Side-chain replacements in an antibody Fv modelled against a Deinococcus DUF2384 protein

The target, a DUF2384 domain-containing protein from Deinococcus: MNAHAHSQQPQAPRADLARILETEDYSLENIEAVALSLGGRQGADHFLNKRFPELGGRTPEEAVNDGDGEGVMYFLLRF

The starting Fv, numbered sequentially along each chain: VH: QVQLQQPGAELVKPGASVKLSCKASGYTLLIDFIHWVKQRPGHGLEWIGEILLFMGRSNYNEKIQKKATLTADKSSSTAFMQLSSLTSEDSAVYYCARWQRLNKTFVWGAGTTVTVSS VL: DILLTQSPAILSVSPGERVSFSCRASQSVDDYFHWYQQRTNGSPRLLIKYVNILESGIPSRFSGSGSGTDFTLSINSVESEDIANYYCQQTYGMSNTFGSGTKLEIK

Modelled complex:
């Protein structure tokens, strides 16, 4: 279901994560949505704006644009 | 309540392969990792690798010789580790441990004792 | 390739004494640092997570401290049930390593 349509409606965080991950859509939008669910705005901003050696020195956005959105999501879920 | 179920023991011959299972119960494992840890008798803990059950994607300890292949069956919430070309050096207890991302904690299985006997 | 060095290898103390376990990381692991207890024939048991957060069900006599590269586990009054091996672990980034362990013995 559409997570953006319910951003103002409380939902269980695990239910939102499960729905996003089942799409297997590793876009930056979905990575940000998962990051917000795991660590709030501050945690998500810290993750999204940082270069990681684990991503080859790239930011999450750069890695997604290179086609490695799955790797970014994997790293975020490990983190 | 979350538990990890591992078979208690495996007796295998040198040169053979063995496939160890780690079944998670109690919760859906969408975002959790299963880690595998080796402990030889009288030795410490050695991290082998991890698998994200949702993706079936693995990350291995690059500092040790690769003996293990990690796989997952998310429909049964079960992770597997296949150990190949077994020698006496592979006799150990093999633990699985579940990283619960939302609770930020590890839950450990009881371990499987693998004995490689010639 | 983050190495964890535990010292000493063996601690021998009397019941009721305070004891401290040391672990040093070869580079900063931020707060992704944990402590485990393992009794003879038992599975590892998480004691302290993220440097100083006590895991549910762990007695309050256990505590953790440190930052970056130097970390300490403390037991403020050792009991006989604390006879075990103690391991540090880091989970920073894509890495996961354990220290070599410290054995706690009761005199």
């Amino acid at each position: 279901m559409n997570a953006h349509a319910h951003s103002q409606q409380p939902q269980a965080p695990r239910a939102d994560l499960a729905r996003i991950l089942e799409t297997e859509d590793y876009s930056l939008e979905n990575i940000e949505a998962v990051a917000l669910s795991l660590g709030g705005r501050q945690g998500a901003d810290h993750f999204l704006n940082k270069r990681f050696p684990e991503l080859g020195g790239r930011t999450p956005e750069e890695a997604v644009n290179d086609g490695d959105g799955e790797g970014v999501m994997y790293f975020l879920l490990r983190f | 309540q979350v538990q990890l179920q591992q078979p208690g023991a495996e007796l295998v011959k040198p040169g053979a392969s063995v496939k160890l299972s780690c079944k998670a119960s109690g919760y859906t494992l969408l975002i959790d990792f299963i880690h595998w840890v080796k402990q030889r008798p009288g030795h410490g803990l050695e991290w082998i690798g991890e698998i994200l059950l949702f993706m079936g994607r693995s990350n291995y300890n690059e500092k040790i010789q690769k003996k293990a292949t990690l796989t997952a069956d998310k429909s049964s919430s079960t992770a597997f580790m296949q150990l190949s070309s077994l020698t006496s050096e592979d006799s150990a207890v093999y633990y699985c441990a579940r990283w619960q991302r939302l609770n930020k904690t590890f839950v450990w299985g009881a371990g499987t004792t693998v004995t490689v006997s010639s | 390739d983050i190495l964890l060095t535990q010292s000493p290898a063996i601690l021998s103390v009397s019941p009721g004494e305070r004891v401290s376990f040391s672990c040093r990381a070869s580079q900063s692991v931020d707060d992704y640092f944990h402590w485990y207890q393992q009794r003879t024939n038992g599975s590892p048991r998480l004691l302290i997570k993220y440097v100083n957060i006590l895991e549910s069900g762990i007695p309050s006599r256990f505590s953790g401290s440190g930052s970056g590269t130097d970390f300490t586990l403390s037991i403020n009054s050792v009991e006989s049930e604390d006879i075990a091996n103690y391991y540090c672990q880091q989970t920073y980034g894509m890495s996961n390593t354990f220290g070599s362990g410290t054995k706690l013995e009761i005199k």

None of these antibodies was made or assayed, so every structure and effect on binding is a prediction.

The first design combined VH M55W and N103D, and it underperformed the starting Fv in silico. VH Met55, in CDR-H2, had rested against target Tyr26, Glu70, Met73 and Tyr74. Tryptophan also reached Leu21 and Leu77, but the pose shifted and neighbouring VH residues lost contacts, perhaps because a rigid ring fitted less easily than a flexible chain. In CDR-H3, VH Asp103 gave up the asparagine's faint contact with target Arg14. The starting Fv remained the current lead.

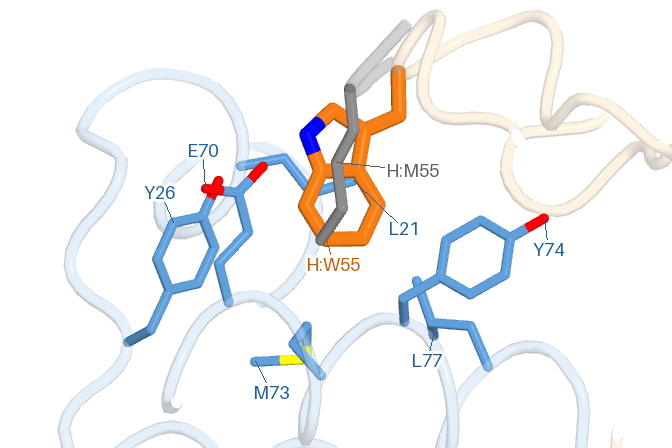
VH M55W beside target Leu21, Tyr26, Glu70, Met73, Tyr74 and Leu77, with the old side chain gray, the new one orange and the target residues blue. Each close-up shows one of several predicted models, with close polar atoms joined by dashes; only those that persist from model to model count as bonds in the text.

VL G93T, in CDR-L3, also underperformed in silico. The backbones of VL Gly93 and Ser95 had both hydrogen-bonded to target Arg78. Threonine removed those bonds, and a new one from VL Asn96 apparently did not compensate. Glycine can adopt backbone angles that other residues find costly, which may have mattered here.

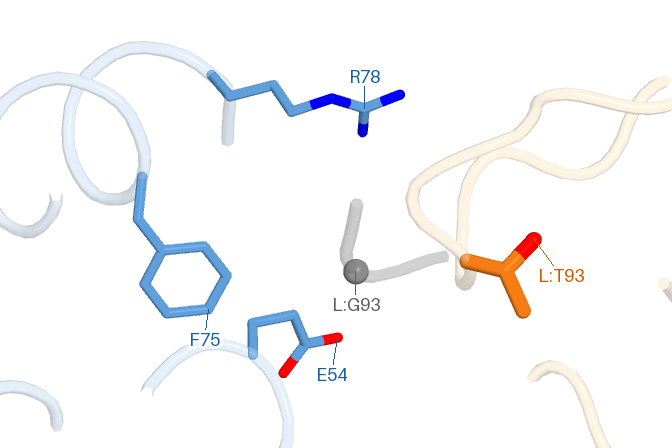
VL G93T with target Glu54, Phe75 and Arg78.

With VH L102S and N103L, the next design fell far below the current lead in silico. VH Leu102 had lain against target Arg14, and Asn103 had grazed it. Neither new CDR-H3 residue held a lasting contact, so moving the leucine one position along did not preserve its role. VH Ile31 and Phe54 also lost their contacts with target Leu21 and Tyr26, respectively.

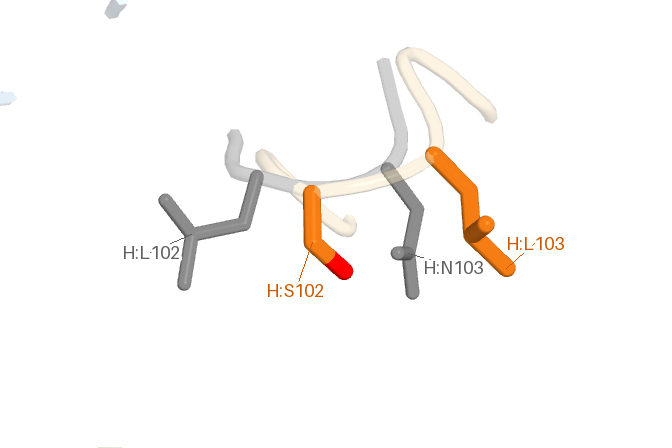
VH L102S and N103L, with the old binder laid onto the new pose and no target residue near enough to draw.

Pairing VH F33N with VL Y92R underperformed by a wide margin in silico. VH Phe33, in CDR-H1, had covered the helical target residues Tyr74, Leu77 and Arg78. The small, polar asparagine only brushed the latter two, while VL Arg92 lost the tyrosine's marginal contact with Arg78. The hydrogen bond from VH Glu50 to Tyr74 and the salt bridge from VH Arg57 to Glu70 also disappeared. Losing the ring was a plausible cause, although this design did not isolate it.

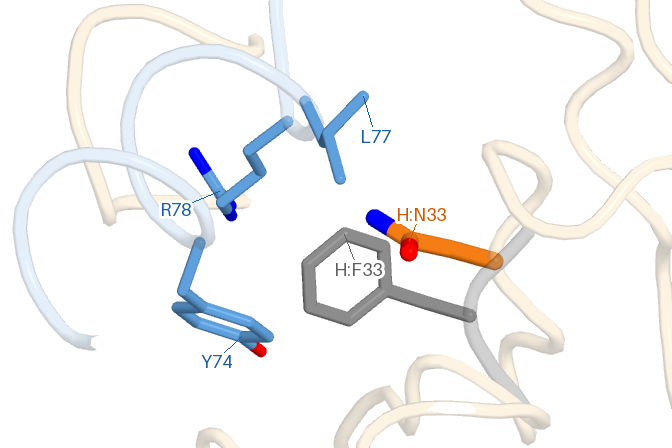
VH F33N with target Tyr74, Leu77 and Arg78.

The design carrying VH L52Y and VL M94I heavily underperformed in silico. Tyrosine at VH 52 kept the leucine's contacts with target Tyr74 and Leu77 and added Leu21. VL Met94, however, had stretched across target Glu54, Tyr74, Phe75 and Arg78, whereas the shorter, branched isoleucine engaged only Glu54. The pose moved, and new VL contacts with target Asn2 and His4 evidently did not make up for the losses.

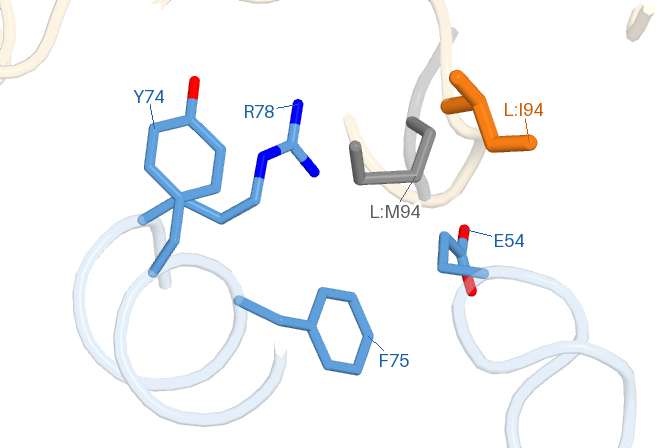
VL M94I with target Glu54, Tyr74, Phe75 and Arg78.

VH L30H together with W99I strongly underperformed in silico. VH His30 made only a glancing contact with target Ala18, where leucine had made no stable one. In CDR-H3, Ile99 lost the tryptophan's light touch on target Leu77 and Arg78. The pose shifted, bringing the positive charges of VH Arg101 and target Arg78 close together. The ring at VH 99 may have supported the loop more than its sparse contacts suggested.

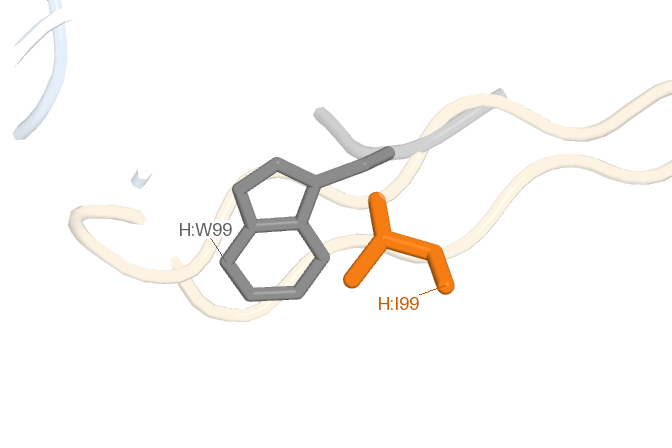
VH W99I, with the old binder laid onto the new pose and no target residue within drawing range.

The single replacement VH R101V outperformed the starting Fv in silico and became the current lead. VH Arg101 had pressed against target Leu38, Leu77 and Phe79 and hydrogen-bonded to the backbone of Leu76 and Leu77. Valine merely skimmed Leu38 and Leu77, but VH Lys104 gained a hydrogen bond to the Phe79 backbone, and CDR-L1 reached target Met1 and Ala3. Burying a charge among hydrophobic residues is costly, so a compact nonpolar side chain may have suited the site despite touching less.

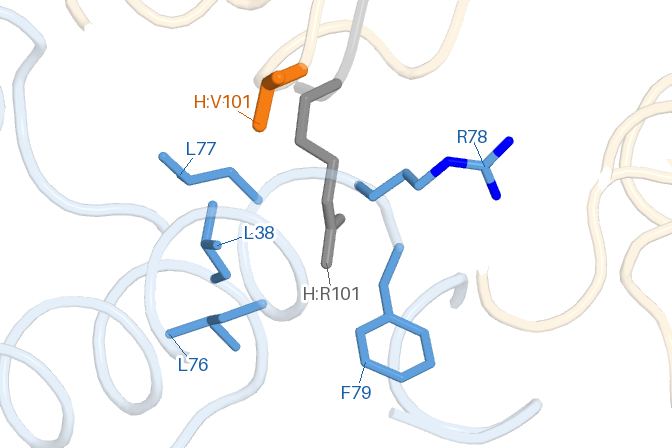
VH R101V with target Leu38, Leu76, Leu77, Arg78 and Phe79.

Adding VH L52H and W99F gave a design that outperformed the current lead in silico, and both were carried forward. VH Leu52 had by then contacted only target Tyr74, while histidine also met Leu21 and Leu77. VH Phe99 settled against target Arg78, which tryptophan had only grazed, and aromatic faces generally pair well with arginine. Nearby, VH Phe54 traded target Tyr26 and Leu77 for Glu22. The gain could not be assigned to either replacement alone.

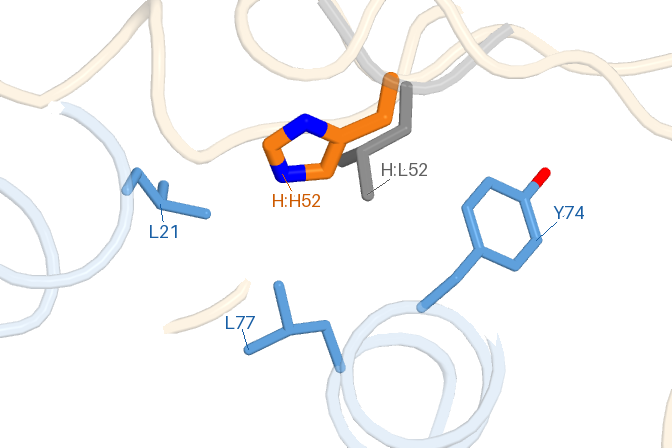
VH L52H with target Leu21, Tyr74 and Leu77.

VH F54V with VL G93W underperformed the new lead in silico. VH Val54 retained target Leu21 but no longer reached Glu22. VL Trp93 spread over target Lys50, Phe52, Glu54, Phe75 and Phe79 and kept its backbone bond to Arg78. However, VL Ser95 lost its own bond to that arginine, and VH His52 lost contact with Leu77. The added surface may have come at the expense of the existing fit.

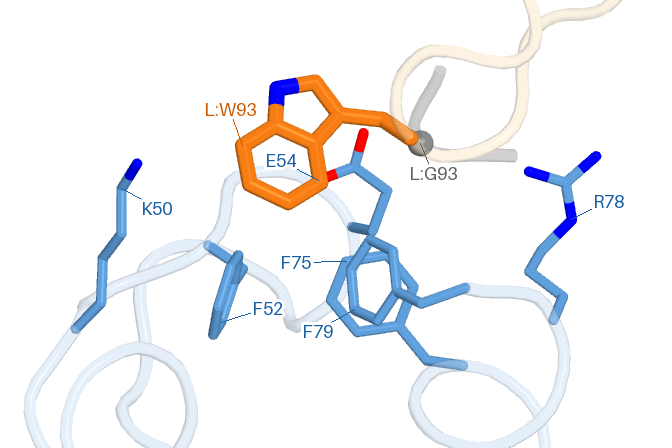
VL G93W with target Lys50, Phe52, Glu54, Phe75, Arg78 and Phe79.

A design with VH I31V and N59H roughly matched the current lead in silico and was not adopted. VH Val31 preserved the isoleucine's contacts with target Leu17 and Leu21 and added Ala18. VH His59 leaned on target Tyr74, as asparagine had. Both replacements kept the general chemistry of their positions, consistent with the lack of change.

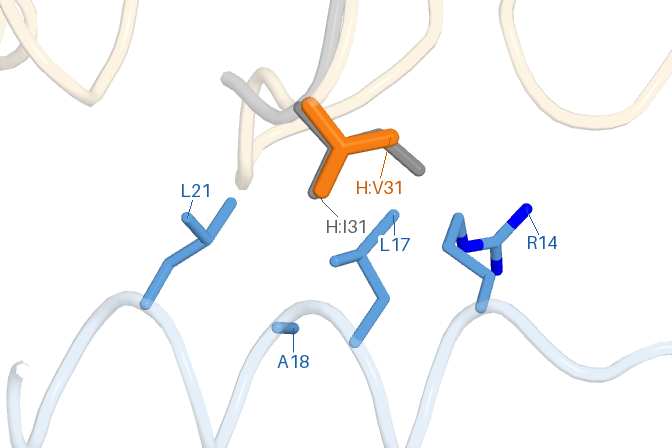
VH I31V with target Arg14, Leu17, Ala18 and Leu21.

Combining VH F54Y and K104L led to underperformance in silico. VH Tyr54 met the same target residues as phenylalanine, Leu21 and Glu22, so its hydroxyl brought no new partner. VH Lys104 had lain along target Phe79, but leucine contacted His4 instead. VH Val101 also lost target Leu38, and VL Ser95 lost its bond to Arg78. Letting go of Phe79 may have loosened this part of the interface.

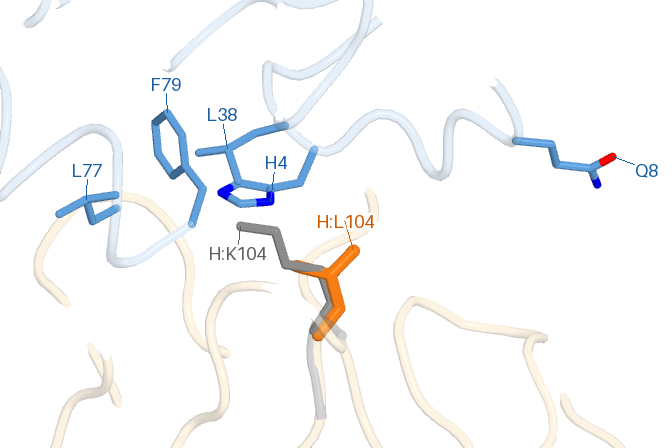
VH K104L with target His4, Gln8, Leu38, Leu77 and Phe79.

On its own, VL G93R underperformed the current lead in silico. The arginine kept the backbone bond to target Arg78, contacted Phe52 and formed a salt bridge with Glu54, but it also approached the like-charged Lys50. Repulsion might have offset the bridge. Since threonine and tryptophan had also appeared in weaker-scoring designs, a broader explanation was that this turn of CDR-L3 preferred to have no side chain.

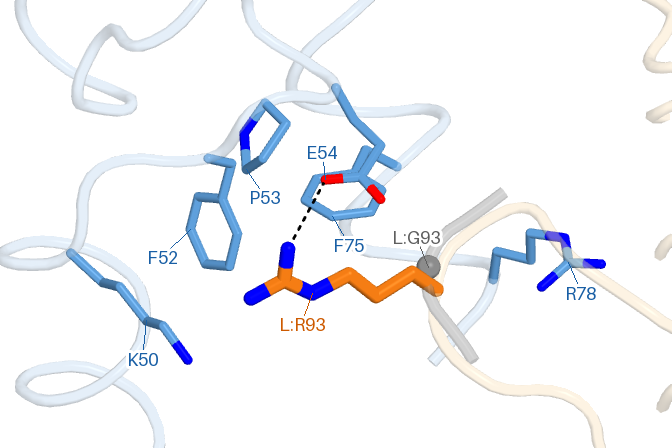
VL G93R with target Lys50, Phe52, Pro53, Glu54, Phe75 and Arg78.

VH F33K drastically underperformed in silico. The complex could not be modelled reliably, so there were no new contacts to interpret. Lysine would have put a positive charge where phenylalanine had covered target Tyr74, Leu77 and the positively charged Arg78. Like the earlier asparagine design, this suggested a need for a nonpolar ring, and here the replacement was isolated.

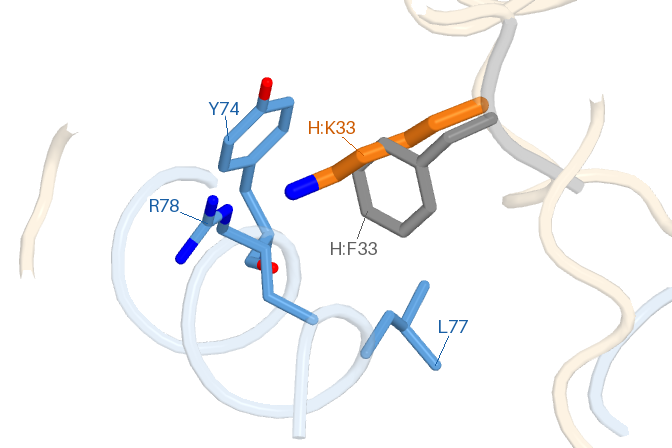
VH F33K laid onto the earlier design's pose, with target Tyr74, Leu77 and Arg78.

Next came VH N59F, which underperformed in silico. Although larger than asparagine, phenylalanine made only slight contact with target Tyr74. The salt bridge from VH Arg57 to target Glu70 was lost, as was the bond from VL Ser95 to Arg78. Histidine had been tolerated here, so the site seemed to prefer a modest polar side chain.

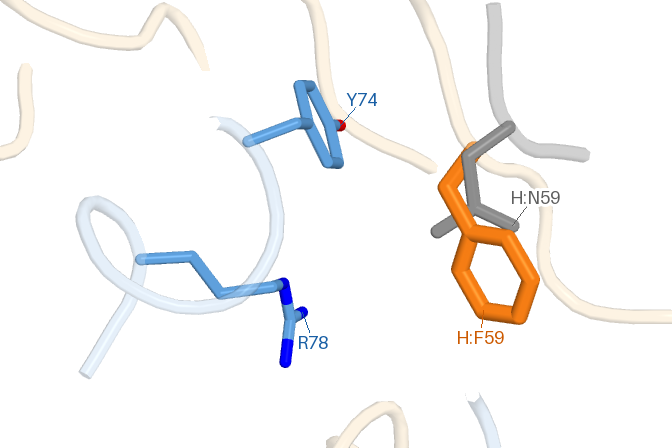
VH N59F with target Tyr74 and Arg78.

With VH F54L and L102F, the design outperformed the current lead in silico and took its place. VH Leu54 kept target Leu21 and Glu22 and added Ala18. VH Leu102 had by then only brushed target Leu38, whereas phenylalanine nestled among Pro13, Arg14, Leu17, Ser37 and Leu38. CDR-H1 also gained contacts with Arg14 and Ala18, although the VH Arg57 salt bridge was lost. Filling this largely nonpolar patch probably helped, but neither replacement was tried alone.

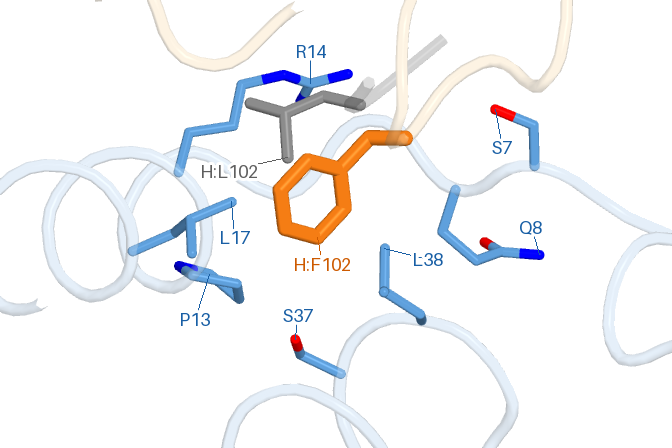
VH L102F with target Ser7, Gln8, Pro13, Arg14, Leu17, Ser37 and Leu38.

VH F33Y with V101F severely underperformed in silico, and neither was kept. No trustworthy pose emerged, leaving contacts unable to explain the result. VH Phe33 had sat against target Tyr74, Leu77 and Arg78, and VH Val101 against Leu77. An added hydroxyl, a much bulkier neighbour, or both may have crowded the space around that leucine.

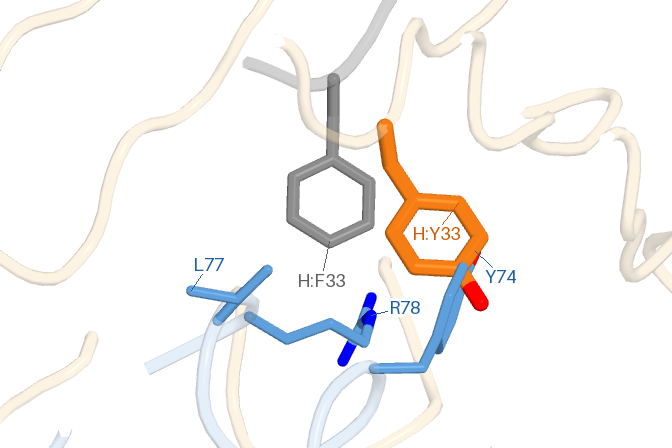
VH F33Y laid onto the earlier design's pose, with target Tyr74, Leu77 and Arg78.

The best design overall carried VH L52H, F54L, W99F, R101V and L102F, with VL unchanged. It far outperformed the starting Fv in silico, and its interface was predicted with confidence.

Its sequence was: VH: QVQLQQPGAELVKPGASVKLSCKASGYTLLIDFIHWVKQRPGHGLEWIGEIHLLMGRSNYNEKIQKKATLTADKSSSTAFMQLSSLTSEDSAVYYCARFQVFNKTFVWGAGTTVTVSS VL: DILLTQSPAILSVSPGERVSFSCRASQSVDDYFHWYQQRTNGSPRLLIKYVNILESGIPSRFSGSGSGTDFTLSINSVESEDIANYYCQQTYGMSNTFGSGTKLEIK

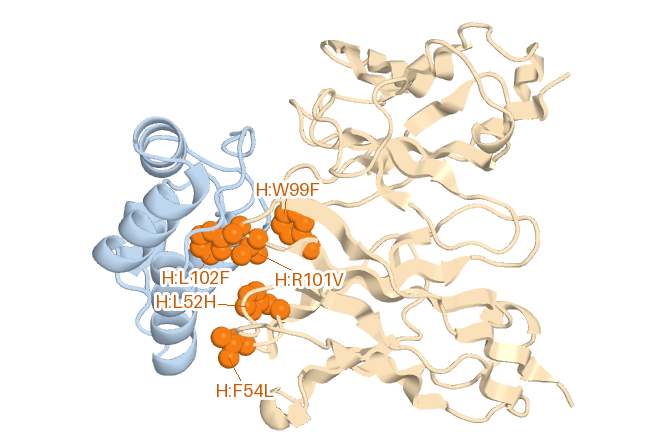
The whole final complex, with the target pale blue, the binder pale orange and side chains that differ from the start shown as orange spheres.

Taken together, the predictions favored a binder centred on target Tyr74, Leu77 and Arg78. That meant phenylalanine at VH 33 against all of them, glutamate at VH 50 to hydrogen-bond with Tyr74 and pair with Arg78, and a small nonpolar residue at VH 101 beside Leu77. Glycine at VL 93 and serine at VL 95 held Arg78 through their backbones. Flexible methionines at VH 55 and VL 94 flanked Tyr74, along with histidine at VH 52 and a modest polar residue at VH 59.

Beyond that centre, the models favored nonpolar cover for the target helix from Pro13 to Glu22, supplied by isoleucine or valine at VH 31, leucine at VH 54 and phenylalanine at VH 102, which also reached Leu38. Phenylalanine at VH 99 and lysine at VH 104 lay against target Phe79. Several of these preferences rested on paired replacements and were correspondingly less certain.

The predictions argued against polar or charged residues at VH 33, arginine at VH 101, phenylalanine at VH 59 and added side chains at VL 93. Extra contacts did not by themselves improve predicted binding, and they were often unhelpful when the fit around Tyr74 and Arg78 was disturbed.